# A nanobody against the RQC P-site tRNA stabilizing factor

The nanobody covered a surface near the C-terminal end of the bacterial RQC P-site tRNA stabilizing factor, made up of a loop, a short helix and the strand that follows. Leucines, a proline and a tyrosine lay there among charged side chains. All structures and binding outcomes described here were computed, with no affinity measurements behind them.

Target sequence: MRLDKYLKISRLIKRRTVANEACDAGRVLVNEQQVRASYQVKPGDIIEINMGTRAVRVEVLSVQENVGKNDAPLLYRLLR

Starting nanobody: QVQLVETGGGLVQAGGSLRLSCAASGNIYSLGVMGWFRQAPGKQRELVAAISSSGITIYADSVKGRFTISRDNTKGSVYLQMNSLKPEDTAVYYCAADDSSSRYPIYDYWGRGTQVTVSS

The predicted pose of the binder on its target:
Amino acid sequence: MRLDKYLKISRLIKRRTVANEACDAGRVLVNEQQVRASYQVKPGDIIEINMGTRAVRVEVLSVQENVGKNDAPLLYRLLR
Amino acid sequence: QVQLVETGGGLVQAGGSLRLSCAASGNIYSLGVMGWFRQAPGKQRELVAAISSSGITIYADSVKGRFTISRDNTKGSVYLQMNSLKPEDTAVYYCAADDSSSRYPIYDYWGRGTQVTVSS
Repeated sequence: MRLDKYLKISRLIKRRTVANEACDAGRVLVNEQQVRASYQVKPGDIIEINMGTRAVRVEVLSVQENVGKNDAPLLYRLLR
Repeated sequence: QVQLVETGGGLVQAGGSLRLSCAASGNIYSLGVMGWFRQAPGKQRELVAAISSSGITIYADSVKGRFTISRDNTKGSVYLQMNSLKPEDTAVYYCAADDSSSRYPIYDYWGRGTQVTVSS
């Protein structure tokens, strides 16, 4: 699954175009590296998202596509 | 605080079945997502299955159709029925739970793990 799609379905970034732009701007890191929006996300990847005043770090748990909005938190866990 | 204790691990031949149980104690009504993770020697810990408080489930691709997660919210228990076991399922299996008070799923609570060994 593409990173921009994953960010959208996980609700970490609500819009896919915004997720794409965040990747191009270097505001999204995967395993501490800037990657393109087309990066193929896999379970175990560590995604860091710069949200302006803070960063959110998550571990990818699943890339399953048919998860409803309220269950999107099943797809990842927050890292402290 | 919540404590999690896994039971049901052991040695089984390939093609066999095991049922893992996870008992929660403490403030069980604050639990959000619960799940099972596993770690084989020399590998990263990975999600096996997770279940929301409303009963929605996800599975790792490697276990779909073979494993079934279930949950009893009144007991704070979560279970993993493992069928058609393969040698690659050999790992320590951990129960984990999220505290539902957080905006993001943190999985604050982890059990000590139970060994599952599948012989060929």

Numbering runs sequentially along each chain, without an antibody scheme. Target residues are labelled as such, and all others belong to the nanobody. Each mutant was made from, and compared with, the current lead, meaning the best design up to that point.

## The helix and its neighbouring strand

V33I lengthened a CDR1 valine that rested against target L74 in the helix. The mutant was predicted to bind far more tightly and became the current lead. Isoleucine kept that contact and also reached target P73, although I58 lost touch with target Q64. The extra carbon probably filled out the fit against this nonpolar patch.

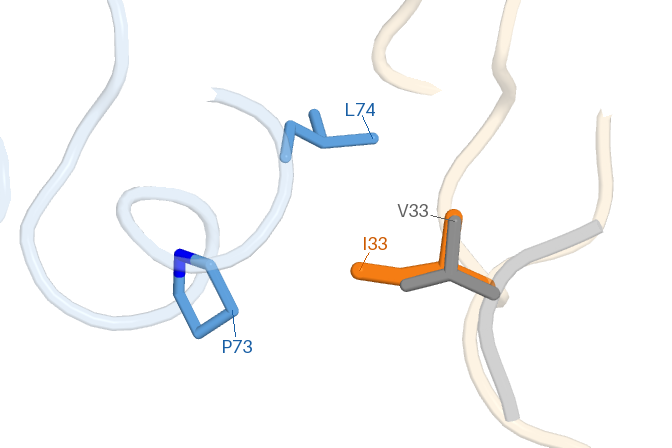
V33I is shown beside target P73 and L74, with the old side chain gray, the new one orange and target residues blue. Here and below, any dashes link polar atoms that lie close in one sampled model; some don't hold up in repeat predictions, and the text doesn't count them.

Y107H replaced a CDR3 tyrosine that lay against target L61 and R77. It was predicted to impair binding severely and was discarded. Histidine still met target R77 but no longer reached the leucine, suggesting that the smaller, more polar ring covered this surface less well.

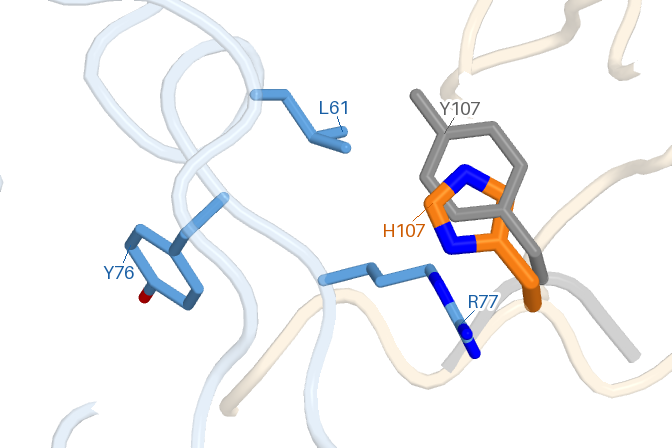
Y107H is shown with target L61, Y76 and R77.

I58Y and P105Y introduced tyrosines together. I58 in CDR2 touched target L74, while P105 in CDR3 sat against target P73 and Y76 and shared a backbone hydrogen bond with target L78. Predicted binding was much weaker, so the current lead stayed. The mutant could not be placed reliably on the target. Crowding by either ring was plausible, but neither could be singled out.

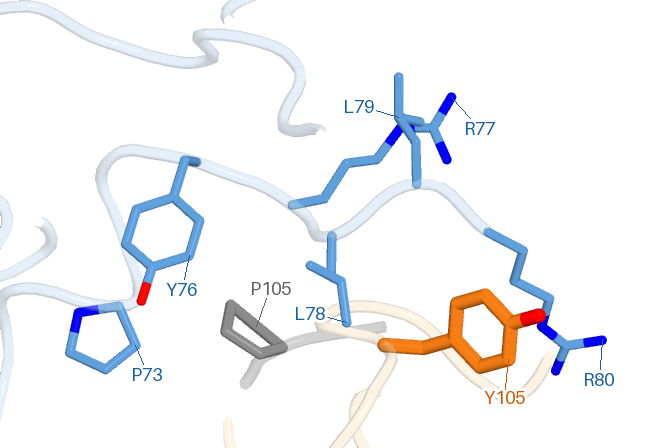
P105Y is overlaid on the earlier design's pose, near target P73, Y76 and L78.

I33L rearranged the side chain touching target P73 and L74, and I51E put an acid at a CDR2 position that only grazed target L74. The pair was predicted to leave binding about the same and was not kept. Leucine preserved the helix contacts, apparently serving much as isoleucine had, and the glutamate stayed marginal. Y107 lost contact with target L61, and D108 lost a salt bridge to target R80, without evident net cost.

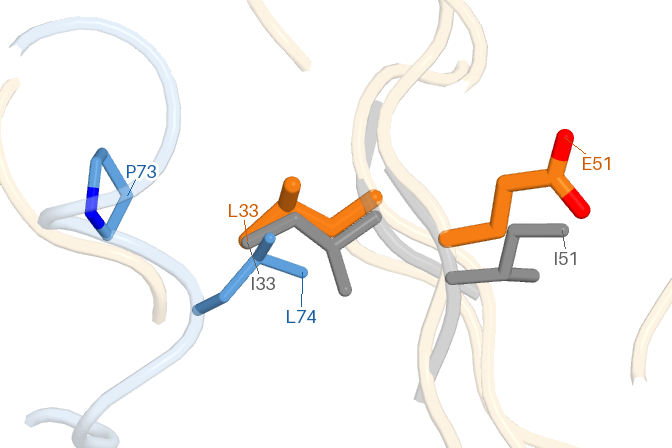
I33L and I51E appear with target P73 and L74.

## CDR2 and CDR1 around the helix

S52R enlarged a small CDR2 serine lying against target L74. This mutant was predicted to bind more weakly and was set aside. Arginine retained that contact and hydrogen-bonded to the backbone of target N70, but I33 came away from target P73 and I56 from target L74. Accommodating the long side chain seemingly cost more in nearby packing than the new bond returned.

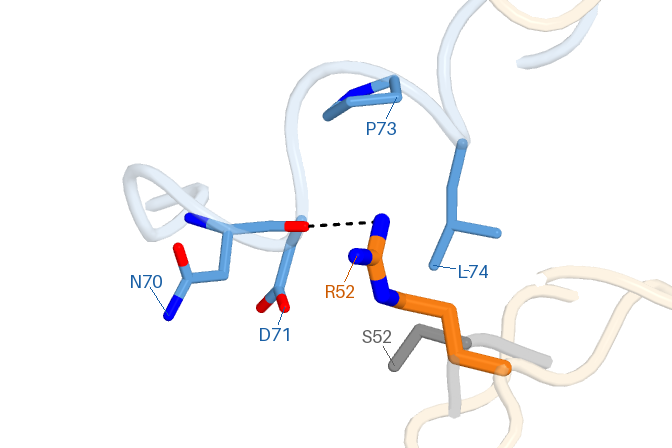
S52R is shown among target N70, D71, P73 and L74.

I56G removed a CDR2 side chain that contacted target D71 and L74, while S100A altered a CDR3 serine with no persistent target contact. Together they were predicted to improve binding, and both entered the current lead. Glycine only brushed those target residues, and alanine made no lasting contact. Removing nonpolar bulk beside the aspartate, or freeing the backbone, may have helped, but neither mutation was tested alone.

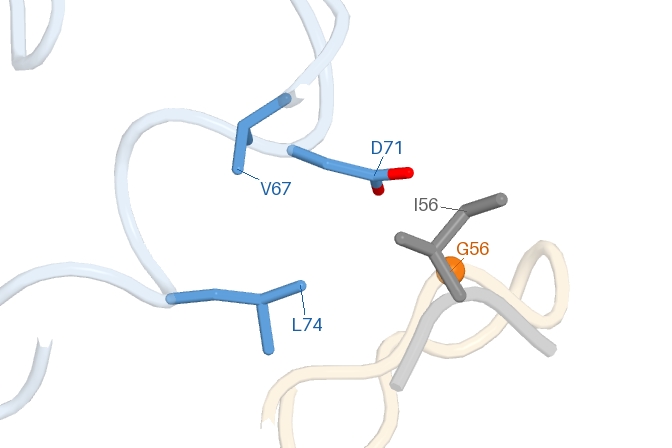
I56G is shown near target V67, D71 and L74.

Y29S trimmed a CDR1 tyrosine that had no regular partner on the target. Predicted binding was essentially unchanged, and the tyrosine stayed. Serine found no partner either, as expected for a position outside the interface.

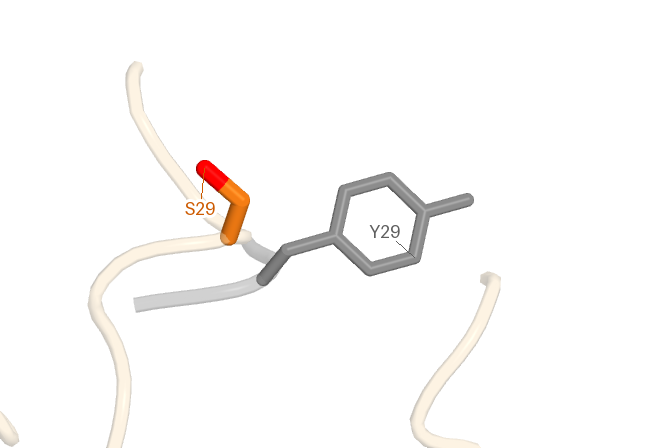
Y29S is shown with no target residue close enough to draw.

## CDR3 along the strand

D98T and I106E both changed CDR3, where D98 made no steady target contact and I106 lay against target L78 and R80. The mutant was predicted to bind more tightly, and both mutations were carried forward. Glutamate kept the packing and added a salt bridge to target R80, while T98 remained uninvolved. Charge pairing was an attractive explanation, though an indirect benefit from D98T could not be excluded.

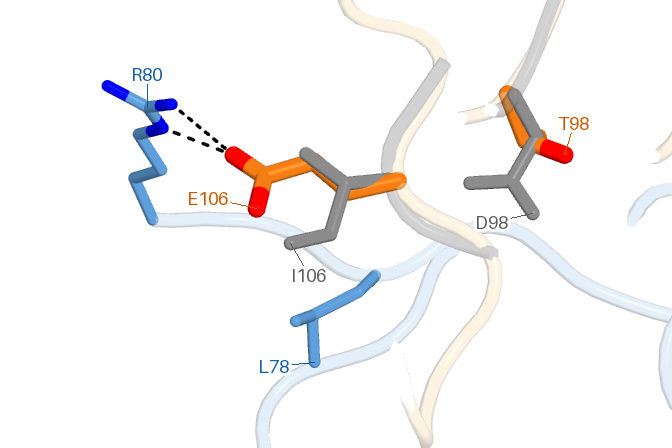
I106E and D98T appear with target L78 and R80.

P105N replaced the proline seated on target P73 and Y76, and D108E lengthened a CDR3 acid that now had no stable target contact. The combination was predicted to impair binding and was dropped. Asparagine kept proline's contacts and added hydrogen bonds to the backbone of target P73 and Y76, while E108 stayed unengaged. These contacts did not explain the loss; the cost of stripping water from an amide was one possibility.

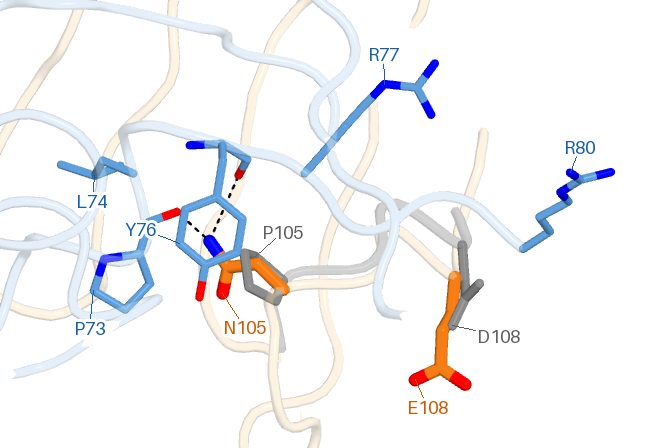
P105N and D108E are shown with target P73, Y76, R77 and R80.

P105T changed the same proline, this time alongside E106T, which removed the glutamate paired with target R80. Binding was predicted to hold roughly level, and the current lead was retained. T105 kept the existing contacts, touched target R77 and gained hydrogen bonds to target P73 and Y76. T106 lost the salt bridge and scarcely reached target L78. A gain at one position may have offset a loss at the other, or both effects may have been small.

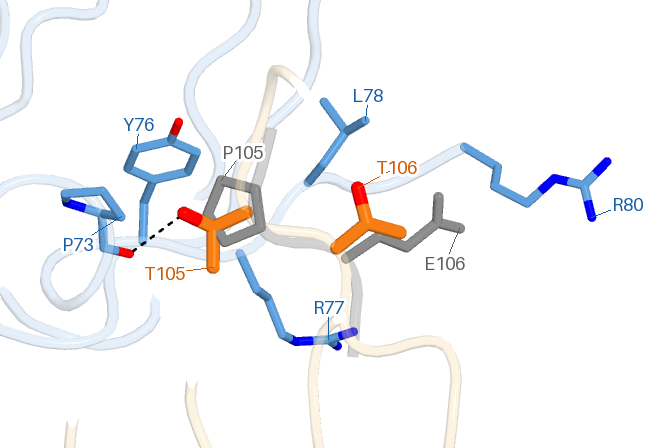
P105T and E106T appear beside target P73, Y76, R77, L78 and R80.

## The helix face and the edges of the site

I33L and S52R were combined at positions that both touched target L74. I33 also met target P73, and S52 by now hydrogen-bonded to target D71. The mutant was predicted to bind far more weakly and was rejected. No dependable bound arrangement emerged. Arginine was the likelier culprit, given its earlier result alone, although the surrounding sequence had since changed.

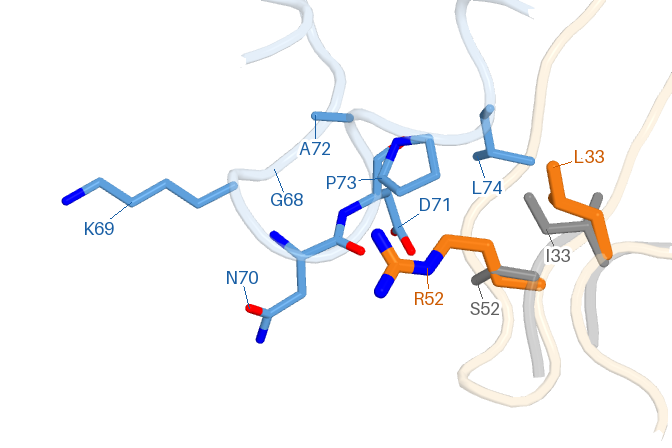
S52R and I33L are laid onto the earlier design's pose, near target N70, D71, P73 and L74.

S52M replaced that same serine, while I58K put a charge where isoleucine contacted target S62 and L74. These mutations were predicted to impair binding greatly, and neither was kept. The modelled placement was too uncertain to read contacts from. Methionine lacks serine's hydroxyl and lysine is a poor partner for leucine, so either could have contributed.

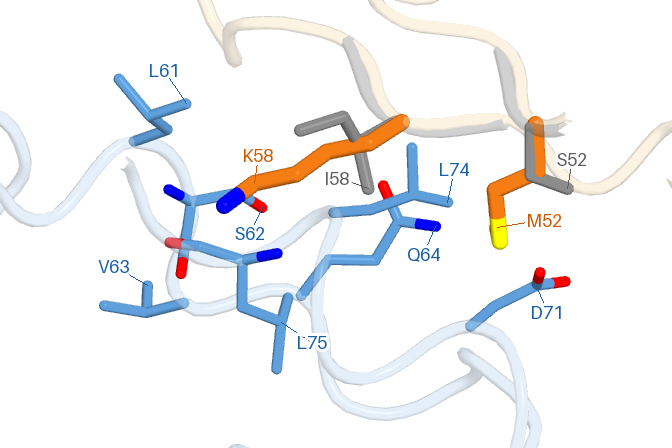
I58K and S52M are superimposed on the earlier design's pose, with target S62, D71 and L74.

G56H added a side chain where glycine skimmed target D71 and L74, and E106Y replaced the glutamate against target L78 and R80. Little change in binding was predicted, so the current lead stood. Histidine packed against target D71 and hydrogen-bonded to it, while S52 and S54 lost their bonds to that residue and T57 lost its backbone bond to target Q64. Tyrosine kept the packing without the salt bridge, and P105 gained contact with target L78. The gains and losses may have cancelled.

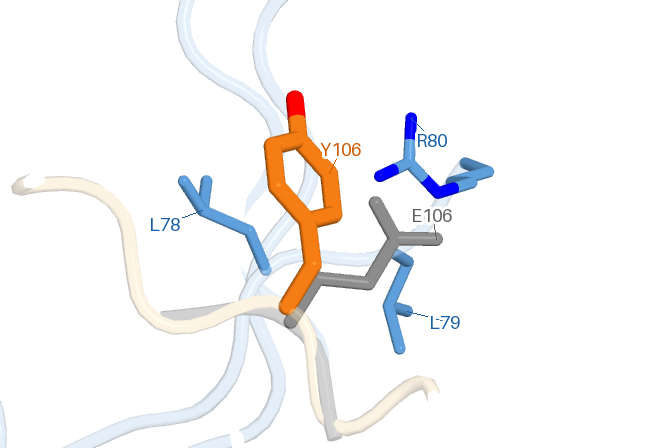
E106Y is shown with target L78, L79 and R80.

I58P and Y59M altered neighbours in CDR2, the first resting on target S62 and L74, the second hardly touching target Q64. Much weaker binding was predicted, and the pair was discarded. Proline held only target L74, methionine stayed peripheral, and the hydrogen bonds from S54 to target D71 and T57 to target Q64 disappeared. Proline may have distorted the local backbone, though its effect was not isolated.

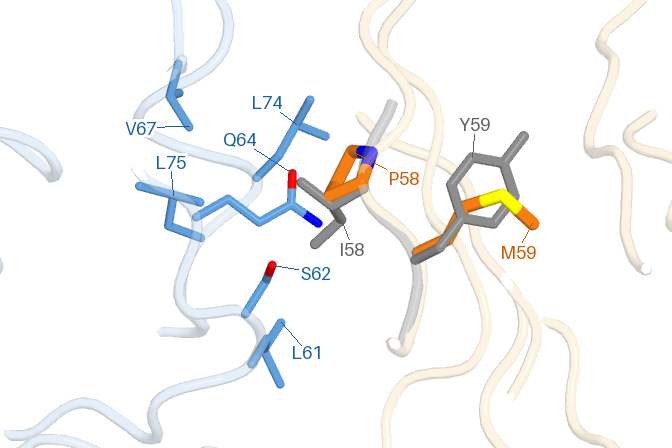
I58P and Y59M appear with target S62, Q64 and L74.

## Positions across the three CDRs

Y29S was tried again in the current lead, where the tyrosine still lacked a consistent target contact. It was predicted to make no appreciable difference to binding and was not adopted. Serine stayed clear of the target. Framework R45 no longer sat close to the like-charged target R77, but this brought no evident benefit.

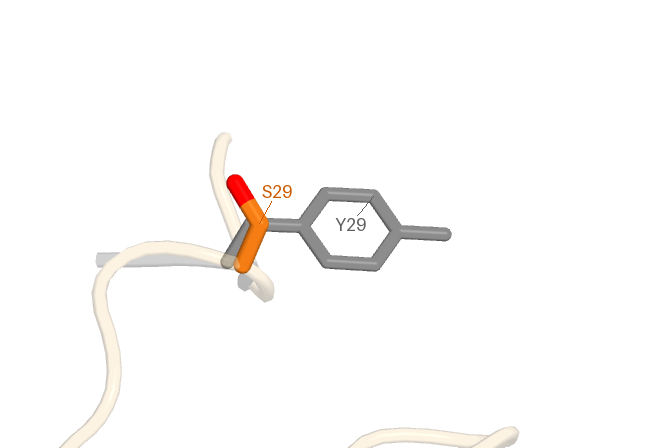
Y29S is drawn alone, with no target residue nearby.

Y107T shortened the CDR3 tyrosine, which at this stage leaned on target R77. The mutation was predicted to impair binding sharply, so tyrosine remained. Threonine barely reached the arginine, Y104 lost its packing on target Y76 and L78, and T57 lost its bond to target Q64. The large ring probably helped position CDR3 as well as making its own contact.

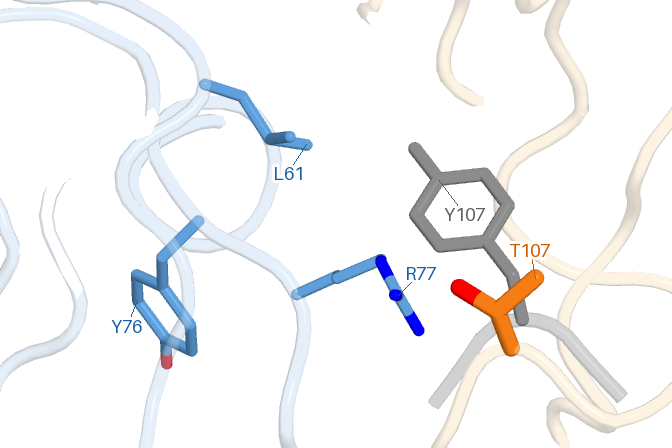
Y107T is shown beside target L61, Y76 and R77.

S53I placed a nonpolar side chain at a CDR2 serine without a sustained target contact. The mutant was predicted to bind about as well as the current lead, which stayed in place. Isoleucine did not engage the target either, presumably explaining the indifference.

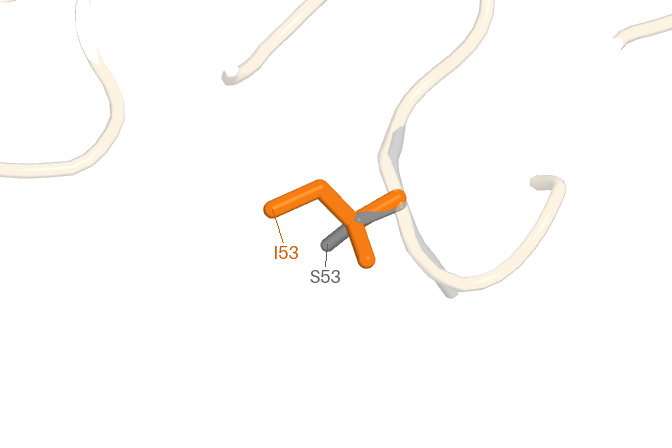
S53I appears with no target residue within drawing range.

G56P constrained the glycine that lightly touched target D71 and L74. This mutant was predicted to bind more weakly and was not kept. Proline pressed against target D71, but S52 lost its packing on target L74 and S54 its hydrogen bond to target D71. The rigid, nonpolar ring probably disturbed how the loop presented those serines.

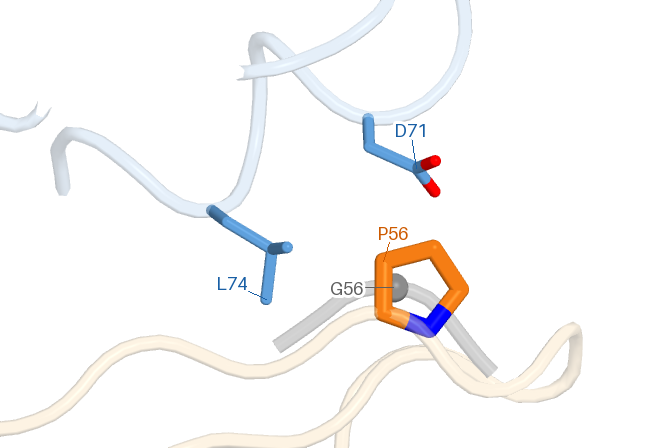
G56P is shown next to target D71 and L74.

## The interface as a whole

The best design carried V33I, I56G, D98T, S100A and I106E. It was predicted to bind far more tightly than the starting nanobody, with a confidently modelled interface.

Final sequence: QVQLVETGGGLVQAGGSLRLSCAASGNIYSLGIMGWFRQAPGKQRELVAAISSSGGTIYADSVKGRFTISRDNTKGSVYLQMNSLKPEDTAVYYCAATDASSRYPEYDYWGRGTQVTVSS

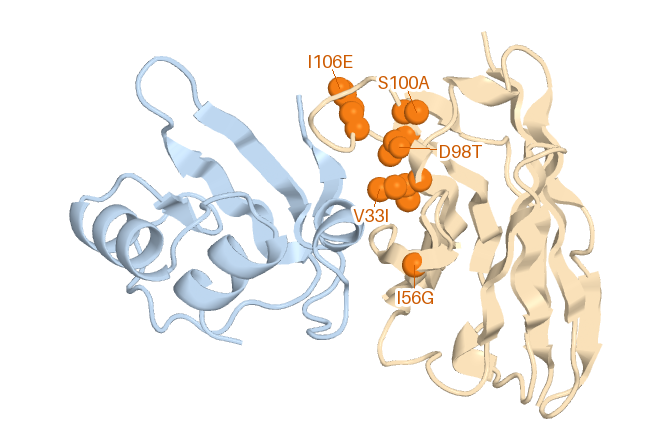
The final complex shows the target in pale blue and the nanobody in pale orange, with side chains that differ from the start as orange spheres.

At the helix, the predictions favored a side chain of isoleucine's size at position 33, covering target P73 and L74. They also favored retaining I58 against target S62 and L74, with the small S52 and S54 hydrogen-bonding to target D71 and a flexible glycine at 56. Framework F37 and L47 covered target L61, though neither was varied.

Along the strand, the favored arrangement had Y104, also unvaried, on target L12, V56, Y76 and L78, a compact residue such as proline at 105 bonded through its backbone to target L78, and a full tyrosine ring at 107 against target R77. Glutamate at 106 suited target R80, although paired mutations showed that it could be replaced.

The predictions argued against shrinking Y107, putting long side chains at 52 or placing proline at 56. Tyrosine, lysine or proline at 58 and tyrosine or asparagine at 105 were also disfavored, though only ever tried alongside another mutation. Overall, they favored preserving the close fit over the helix and strand above simply adding hydrogen bonds.